The target was the DUF1858 domain-containing protein from Veillonella montpellierensis.

Target sequence: MKIRKDMPLVEALAVSPVIPEILVNYGMLCLFCNATEGVSVLEACKGHGMTESYVDDMIEDINDYLANITPEELENARDSIYASFNTYHGRM

Starting binder: SLIEILAEIFLIMVTKVIEIISEEDDPESRRLRAEAEEIREEAFEAIDEYGEGDISADELYDILKELHGRLEDVFQRFKELRARRR

Backbone model:
Amino acid sequence: MKIRKDMPLVEALAVSPVIPEILVNYGMLCLFCNATEGVSVLEACKGHGMTESYVDDMIEDINDYLANITPEELENARDSIYASFNTYHGRM
Amino acid sequence: SLIEILAEIFLIMVTKVIEIISEEDDPESRRLRAEAEEIREEAFEAIDEYGEGDISADELYDILKELHGRLEDVFQRFKELRARRR
């Protein structure tokens, strides 16, 4: 599945656990910014000072990664986040 | 539910921030990492309280939004520190 810059931000972030990670690598922590209905990826990124061309580069990187990631790799990425939570927190 | 999706995304983001900061080992970077880890701990506690029914979805949202603002500050300070060392 490909994401688009005109897509609602939360919808794009929910497609894969690697998408939030890539956004952080680009310096973009927008999750609650502009707490408005259906704020697009592009609108959120521009609100954080990114140029549209930088957003285009980010979207291309995300879509390239999604095109090459296996379902197993995607599942492992999600499982690793929850494993870190349990181990680090000293679970119960 | 929407709050559970937002919580999951937040946990992914804070975990990634910690990983990025952990690549540096100077004292100031270690202090910033500790701040980010504290933020993640508070998020875990709030999510647990929500799952137990002790707080509402609206309360969890407000807590995560505040934690997210703190995380943005930590990451910005890290990026500035890294730029000064280049």

Binding was never measured; every structure and outcome here is a computational prediction.

The first variant carried Leu64Phe, in binder helix 3, where the leucine rested against target Phe32. Computed binding held about level, and the starting design remained the template, the best design so far. The new ring also met Phe32, suggesting that either hydrophobic side chain could serve. Elsewhere, binder Asp48 gained a hydrogen bond to target Tyr88, while binder Glu8 lost its salt bridge to target Arg78.

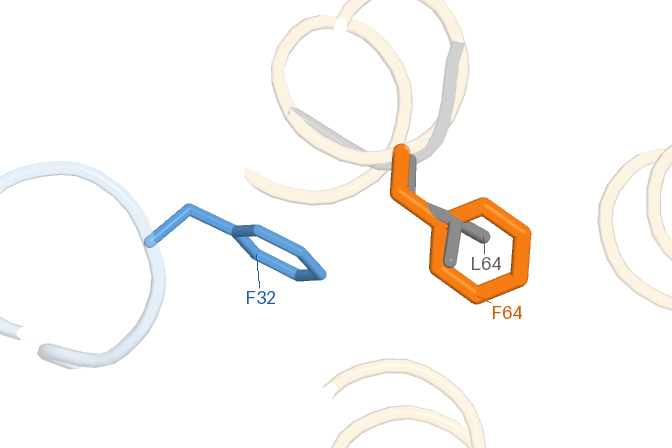
Leu64Phe beside target Phe32, with the old side chain gray, the new one orange and target residues blue. Only one of the repeated predictions is pictured each time, with dashes for its possible hydrogen bonds; the text follows the consensus of the predictions, so the two can differ.

Leu2Gln+Leu64Phe+Phe75Val combined that mutation with changes to Leu2 in helix 1, which grazed target Val10, and Phe75 in helix 3, which covered target Val24 and Leu29. Computed binding went down sharply. The model found no reliable placement for the binder. Since Leu64Phe alone was tolerated, suspicion fell on the other mutations, perhaps especially the loss of a large ring over a hydrophobic patch.

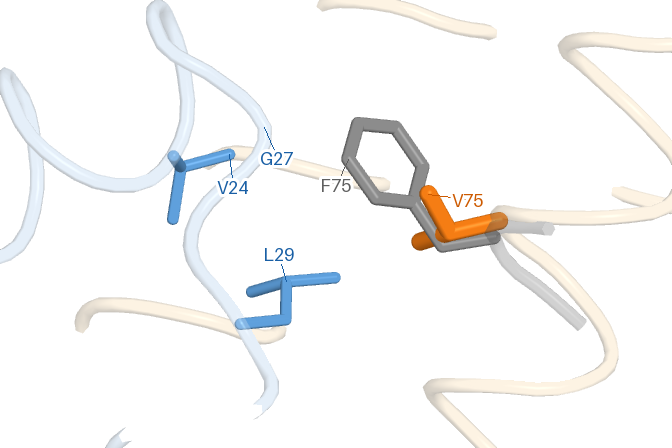
Phe75Val with target Val24, Gly27 and Leu29.

Phe44Val replaced a helix 2 ring that lay against target Phe85. Computed binding went up, and this variant became the template. The valine only brushed target Tyr88, but binder Glu8 traded its salt bridge for packing against target Ile81 and Phe85, and binder Phe10 reached target Phe32. Removing bulk may have let helix 1 settle more favorably.

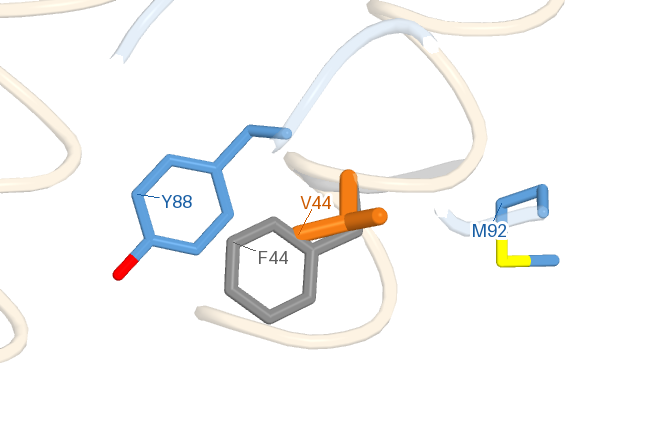
Phe44Val near target Tyr88 and Met92, with the old binder laid onto the new pose.

Ile9Val shortened a helix 1 side chain nestled among target Leu13, Pro20 and Leu31. Computed binding went far down. The valine kept the same partners, so the pattern of contacts did not explain the loss. With one carbon fewer, it may have filled the hydrophobic space less snugly.

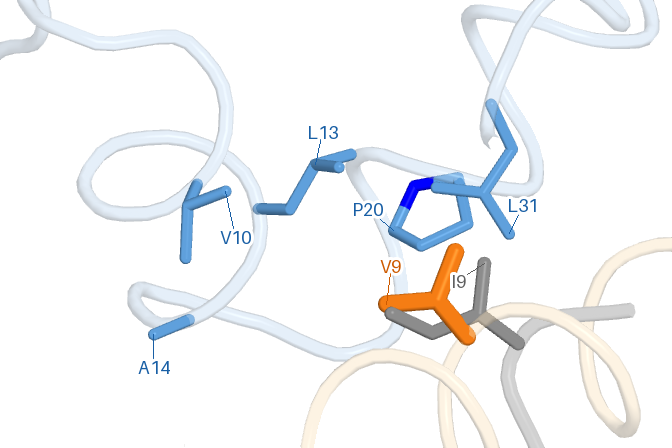
Ile9Val among target Leu13, Pro20 and Leu31.

Leu2Tyr+Ile5Tyr+Phe10Trp enlarged helix 1 residues that touched target Thr36, Tyr82 and Phe32, respectively. Together they sent computed binding down. Tyr2 hydrogen-bonded to the target backbone at Ala35, Tyr5 did so at Val10 and Ala14, and Trp10 met target Leu31 and Phe32. However, binder Met13 lost target Leu31, and binder Lys65 lost Phe32. The larger rings may have gained their contacts at the expense of existing packing.

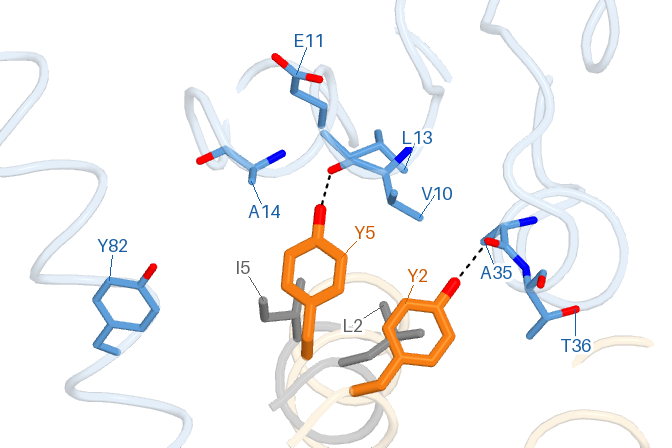
Leu2Tyr+Ile5Tyr with target Val10, Ala14, Ala35, Thr36 and Tyr82.

Leu6Phe+Glu8Tyr+Lys16Ser also altered helix 1. On the target, Leu6 had touched Leu31, Phe32 and Ala35; Glu8 had touched Ile81 and Phe85; and Lys16 had touched Glu21 and Val24. Computed binding went down steeply, and no dependable model of the complex emerged. Crowding by the rings and the short reach of serine were both possible causes.

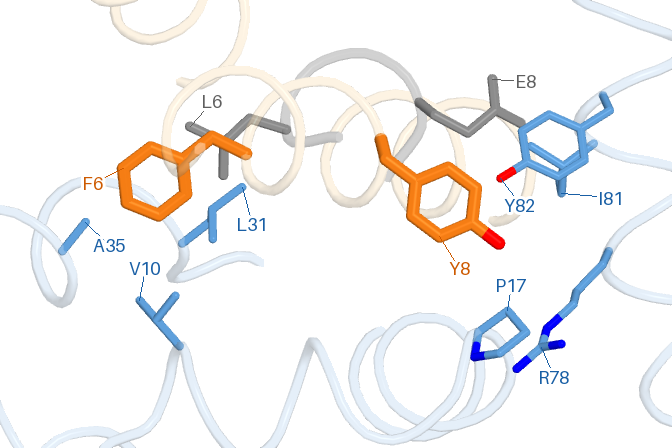
Leu6Phe+Glu8Tyr with target Leu31, Ala35, Arg78 and Ile81.

Lys16Gln+His68Met changed the lysine beside target Glu21 and Val24, along with a helix 3 histidine that contacted target Leu29 and Phe32 and hydrogen-bonded to the Leu29 backbone. With this pair computed binding went up, giving a new template. Gln16 kept the lysine's partners and added a hydrogen bond to target Asn25. Met68 gave up the backbone bond but lay against Leu29, Leu31 and Phe32, a hydrophobic loop plausibly suited to its flexible, nonpolar chain. Either mutation, or both, could have produced the gain.

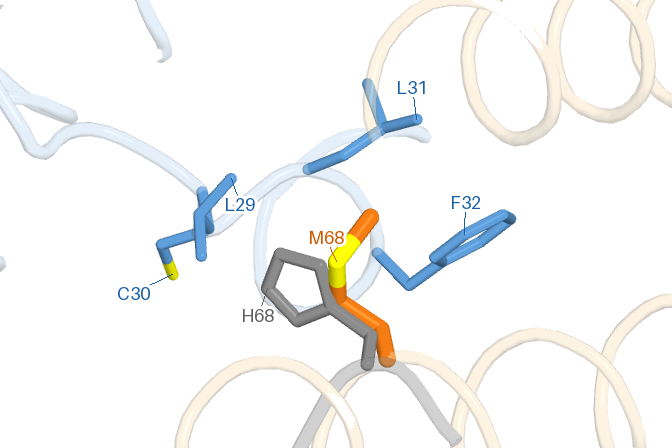
His68Met with target Leu29, Cys30, Leu31 and Phe32.

Thr15Asn exchanged a helix 1 residue that had no lasting contact with the target. Computed binding barely moved, so the template stayed. The asparagine likewise found no steady partner, and a new hydrogen bond from binder Glu8 to target Ser84 brought no evident benefit.

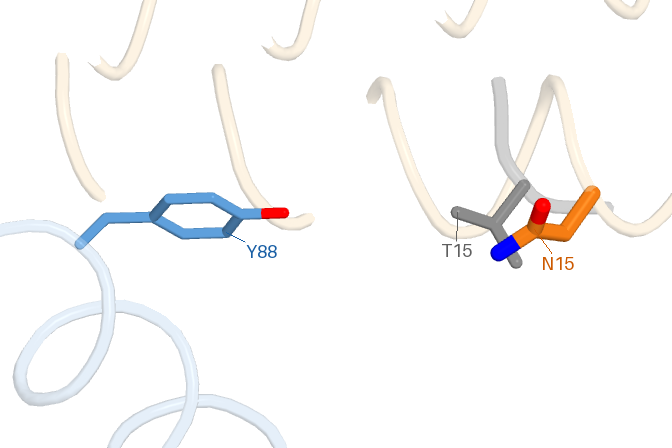
Thr15Asn with target Tyr88.

Phe10Leu+Leu64Ile altered residues that met target Phe32 from helices 1 and 3. Computed binding went down a long way. Ile64 still touched the ring, but Leu10 scarcely reached it, and the binder shifted: its Ile9 and Met13 moved onto Phe32, while its Leu6 left target Val10, Leu31 and Ala35 for Thr36. The shapes surrounding Phe32 thus appeared to help position the whole binder.

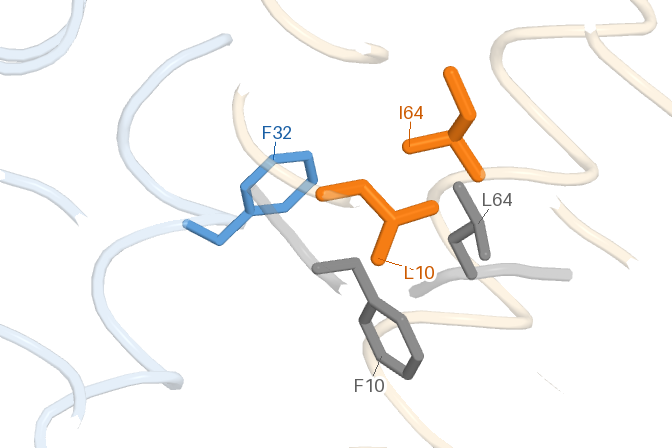
Phe10Leu+Leu64Ile around target Phe32.

In Glu8Tyr+Gln16Asn, the outgoing glutamate had lain against target Ile81, Tyr82 and Phe85, and the glutamine had bonded to target Asn25. Computed binding went down heavily. Tyr8 packed with Ile81 and Phe85 and hydrogen-bonded to the Ile81 backbone. Asn16 kept target Glu21 and Val24 but lost Asn25, probably because its amide sat on a chain one carbon shorter. The tyrosine could also have contributed to the drop.

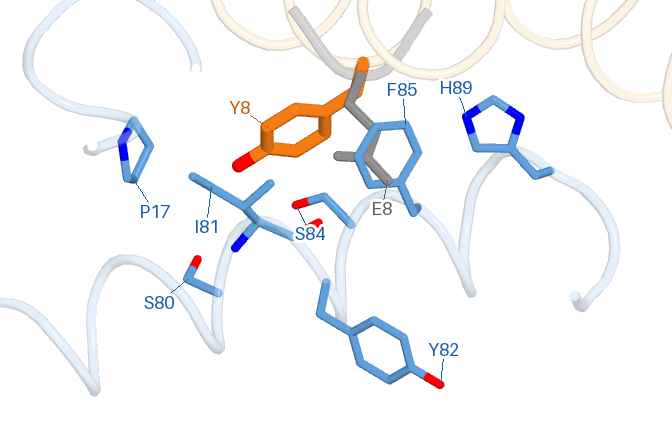
Glu8Tyr with target Ile81, Tyr82 and Phe85.

Glu8Ala+Ile12Gln changed the same glutamate and a helix 1 isoleucine that covered target Pro17, Pro20 and Glu21. The pair drove computed binding far down. Ala8 retained only target Phe85, and Gln12 only Pro17, although binder Ala7 now reached Phe85. A polar amide was probably a poor match for the nonpolar proline rings, and alanine offered little packing surface.

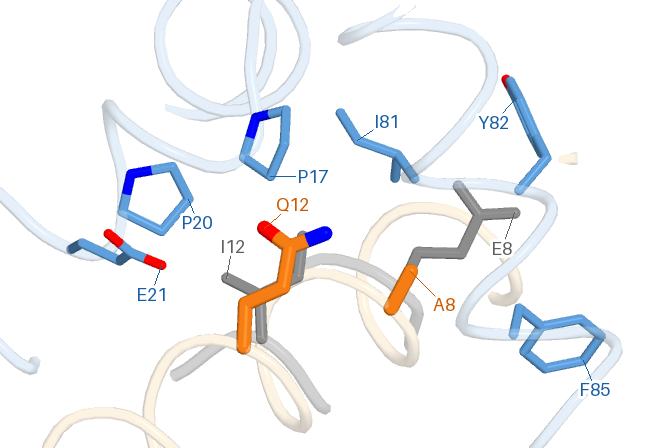
Glu8Ala+Ile12Gln with target Pro17, Pro20, Glu21, Ile81 and Phe85.

Thr15Asn+Val74Thr+Arg86Gln involved helix 1, helix 3 and the binder's tail, all at positions without steady target contact. Computed binding went up, and all three mutations entered the template. None of the new residues engaged the target consistently, and binder Val17 lost touch with target Leu29, so the contacts left the gain unexplained. Thr15Asn alone had been neutral, which pointed to the other mutations or to the combination.

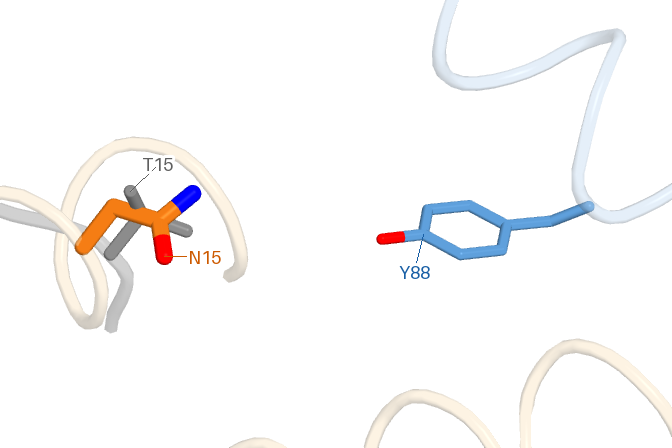
Thr15Asn shown with target Tyr88.

Ile5Ala+Gln16Lys+Tyr61His came next. Ile5 had skimmed target Val10 and Ala14, Gln16 had bonded to target Asn25, and Tyr61, in helix 3, had both packed against target Phe32 and hydrogen-bonded to its backbone. Computed binding went down. Ala5 had no stable partner, Lys16 kept only target Glu21 and Val24, and His61 touched target Thr36 instead of Phe32. The lost hydrogen bonds offered a plausible reason, though no single mutation could be blamed.

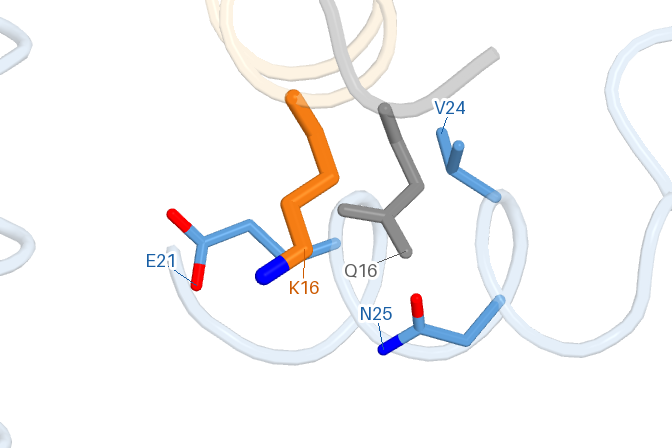
Gln16Lys with target Glu21, Val24 and Asn25.

Glu41Asp+Lys79Arg+Arg85Asn changed one residue in helix 2 and two in helix 3, of which only Lys79 lightly touched the target, at Gly27. Computed binding was essentially unchanged, and the template was kept. Arg79 grazed Gly27 in the same way and the others stayed unengaged, consistent with a peripheral role.

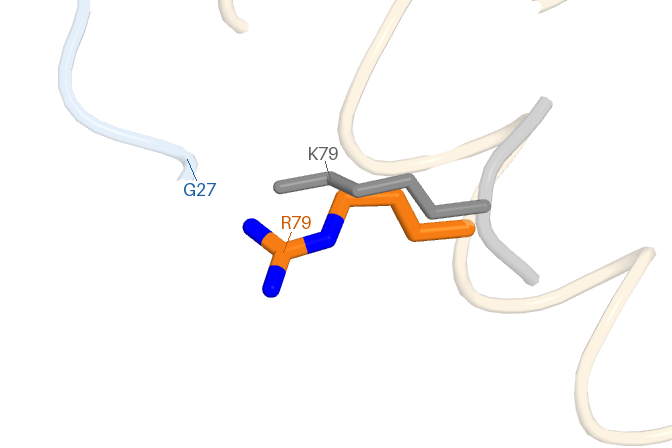
Lys79Arg near target Gly27.

Leu6Ile+Gln16Asn reshaped the leucine lying against target Val10, Leu31 and Phe32 and shortened the glutamine bonded to target Asn25. Here computed binding went down sharply. Ile6 no longer reached Val10, and Asn16 again missed Asn25. Both mutations preserved chemical character, so branching and length seemed to matter in their own right.

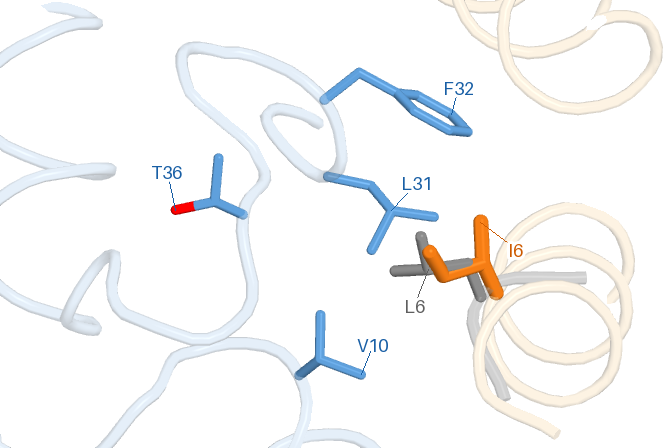
Leu6Ile with target Val10, Leu31, Phe32 and Thr36.

Glu8Ala+Gln16Asn+Leu64Phe replaced the glutamate on target Ile81 and Phe85, the glutamine at target Asn25 and the leucine on target Phe32. Computed binding went down by a wide margin. Phe64 kept Phe32, but Ala8 held only Ile81 and Asn16 lacked the hydrogen bond. Binder Glu72 also lost target Leu29 and its bond to the backbone of target Cys30. The recurring drop with Asn16 suggested that reaching Asn25 mattered, although other mutations accompanied it each time.

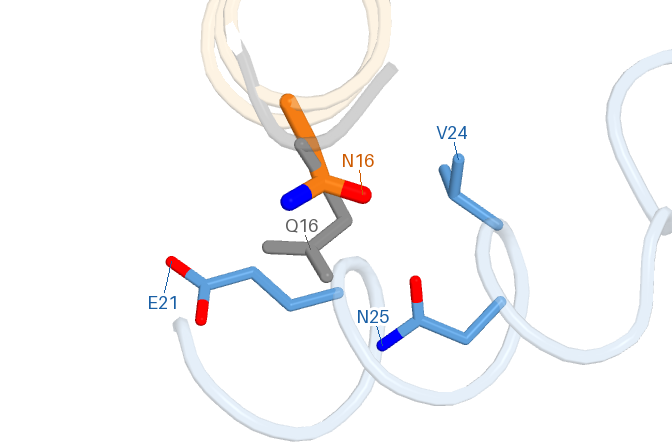
Gln16Asn with target Glu21, Val24 and Asn25.

Ile9Val+Lys79Arg revisited the isoleucine among target Leu13, Pro20 and Leu31 and the lysine near target Gly27. Relative to the template, computed binding went down. Both new residues kept the old partners. Valine was the likelier cause, since it had lowered predicted binding alone, whereas Arg79 had appeared in a neutral variant.

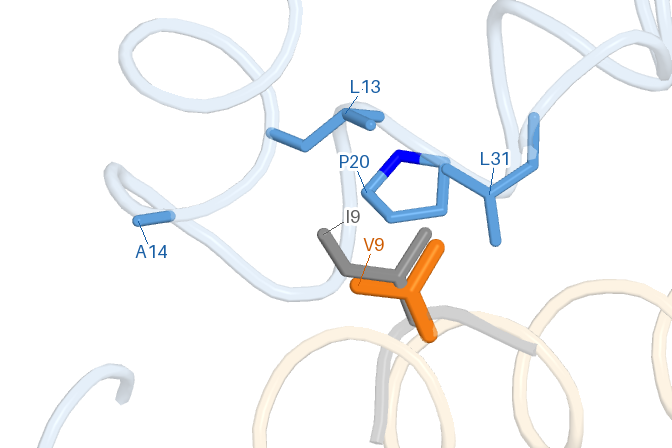
Ile9Val with target Leu13, Ala14, Pro20 and Leu31.

Ile9Val+Lys65Arg paired the same shortening with a change to a helix 3 lysine that leaned on target Phe32. This combination took computed binding far down. Arg65 still met Phe32, and Val9 retained its neighbors. Looser packing at position 9 would fit all three variants containing valine there, though an added cost from arginine could not be excluded.

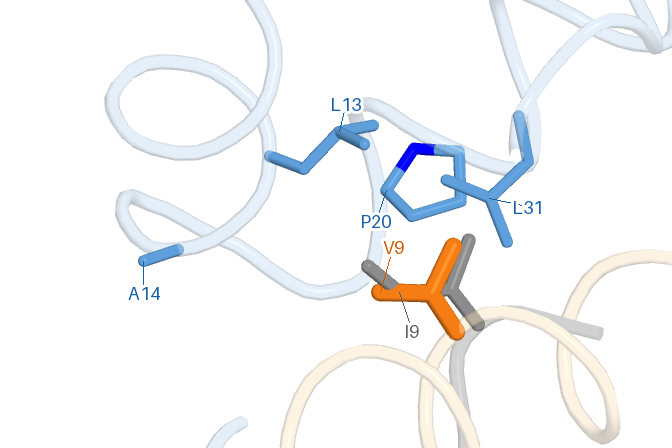
Ile9Val amid target Leu13, Ala14, Pro20 and Leu31.

Glu52Leu+Tyr61Trp replaced a helix 2 glutamate without a steady target partner and the tyrosine that packed and hydrogen-bonded with target Phe32. Computed binding stayed about where it was, and neither mutation was kept. Leu52 remained unengaged. Trp61 lost the backbone bond but touched target Phe32, Cys33 and Thr36 and hydrogen-bonded to Thr36, apparently an even trade.

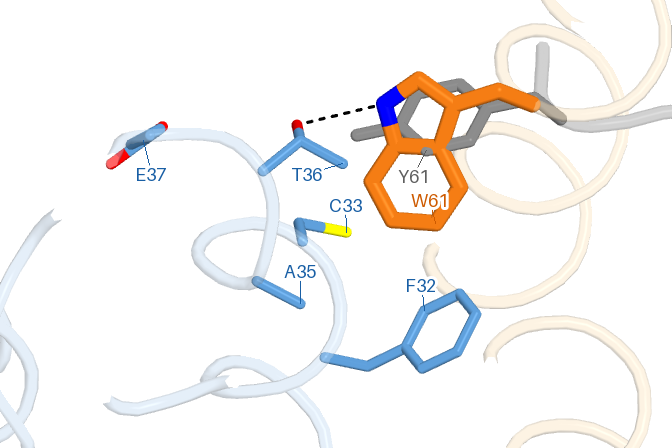
Tyr61Trp with target Phe32, Cys33 and Thr36.

The best design overall carried Thr15Asn+Lys16Gln+Phe44Val+His68Met+Val74Thr+Arg86Gln. Its computed binding had gone up greatly from the start, and its interface was predicted with confidence.

Final binder: SLIEILAEIFLIMVNQVIEIISEEDDPESRRLRAEAEEIREEAVEAIDEYGEGDISADELYDILKELMGRLEDTFQRFKELRARRQ

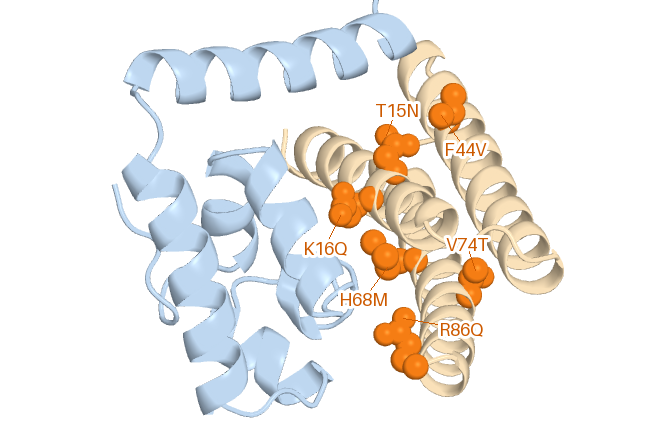
The final complex, with the target pale blue, the binder pale orange and side chains that differ from the start as orange spheres.

The predictions favored a mostly hydrophobic face built from binder helices 1 and 3. In helix 1, this meant Leu6 against target Val10, Leu31 and Phe32; Ile9 among target Leu13, Pro20 and Leu31; Ile12 over target Pro17 and Pro20; and Met13, which was never varied, on target Pro20, Leu23 and Val24. The favored polar residues had reach: Glu8 lay along target Ile81 and Phe85, and Gln16 extended its amide to target Asn25.

Target Phe32 was surrounded by binder Phe10, Tyr61, Leu64, Lys65 and Met68, with tryptophan tolerated at 61 and phenylalanine at 64. Binder Met68, Leu71, Glu72 and Phe75 covered target Leu29. At binder position 44, a small valine was preferred to phenylalanine.

The clearest thing to avoid was shortening Ile9 to valine. On evidence from combined mutations only, the predictions also disfavored shorter side chains at 16, a polar residue at 12, alanine or tyrosine at 8, reshaping Leu6, losing the rings at 10 or 75, and adding several bulky aromatics early in helix 1.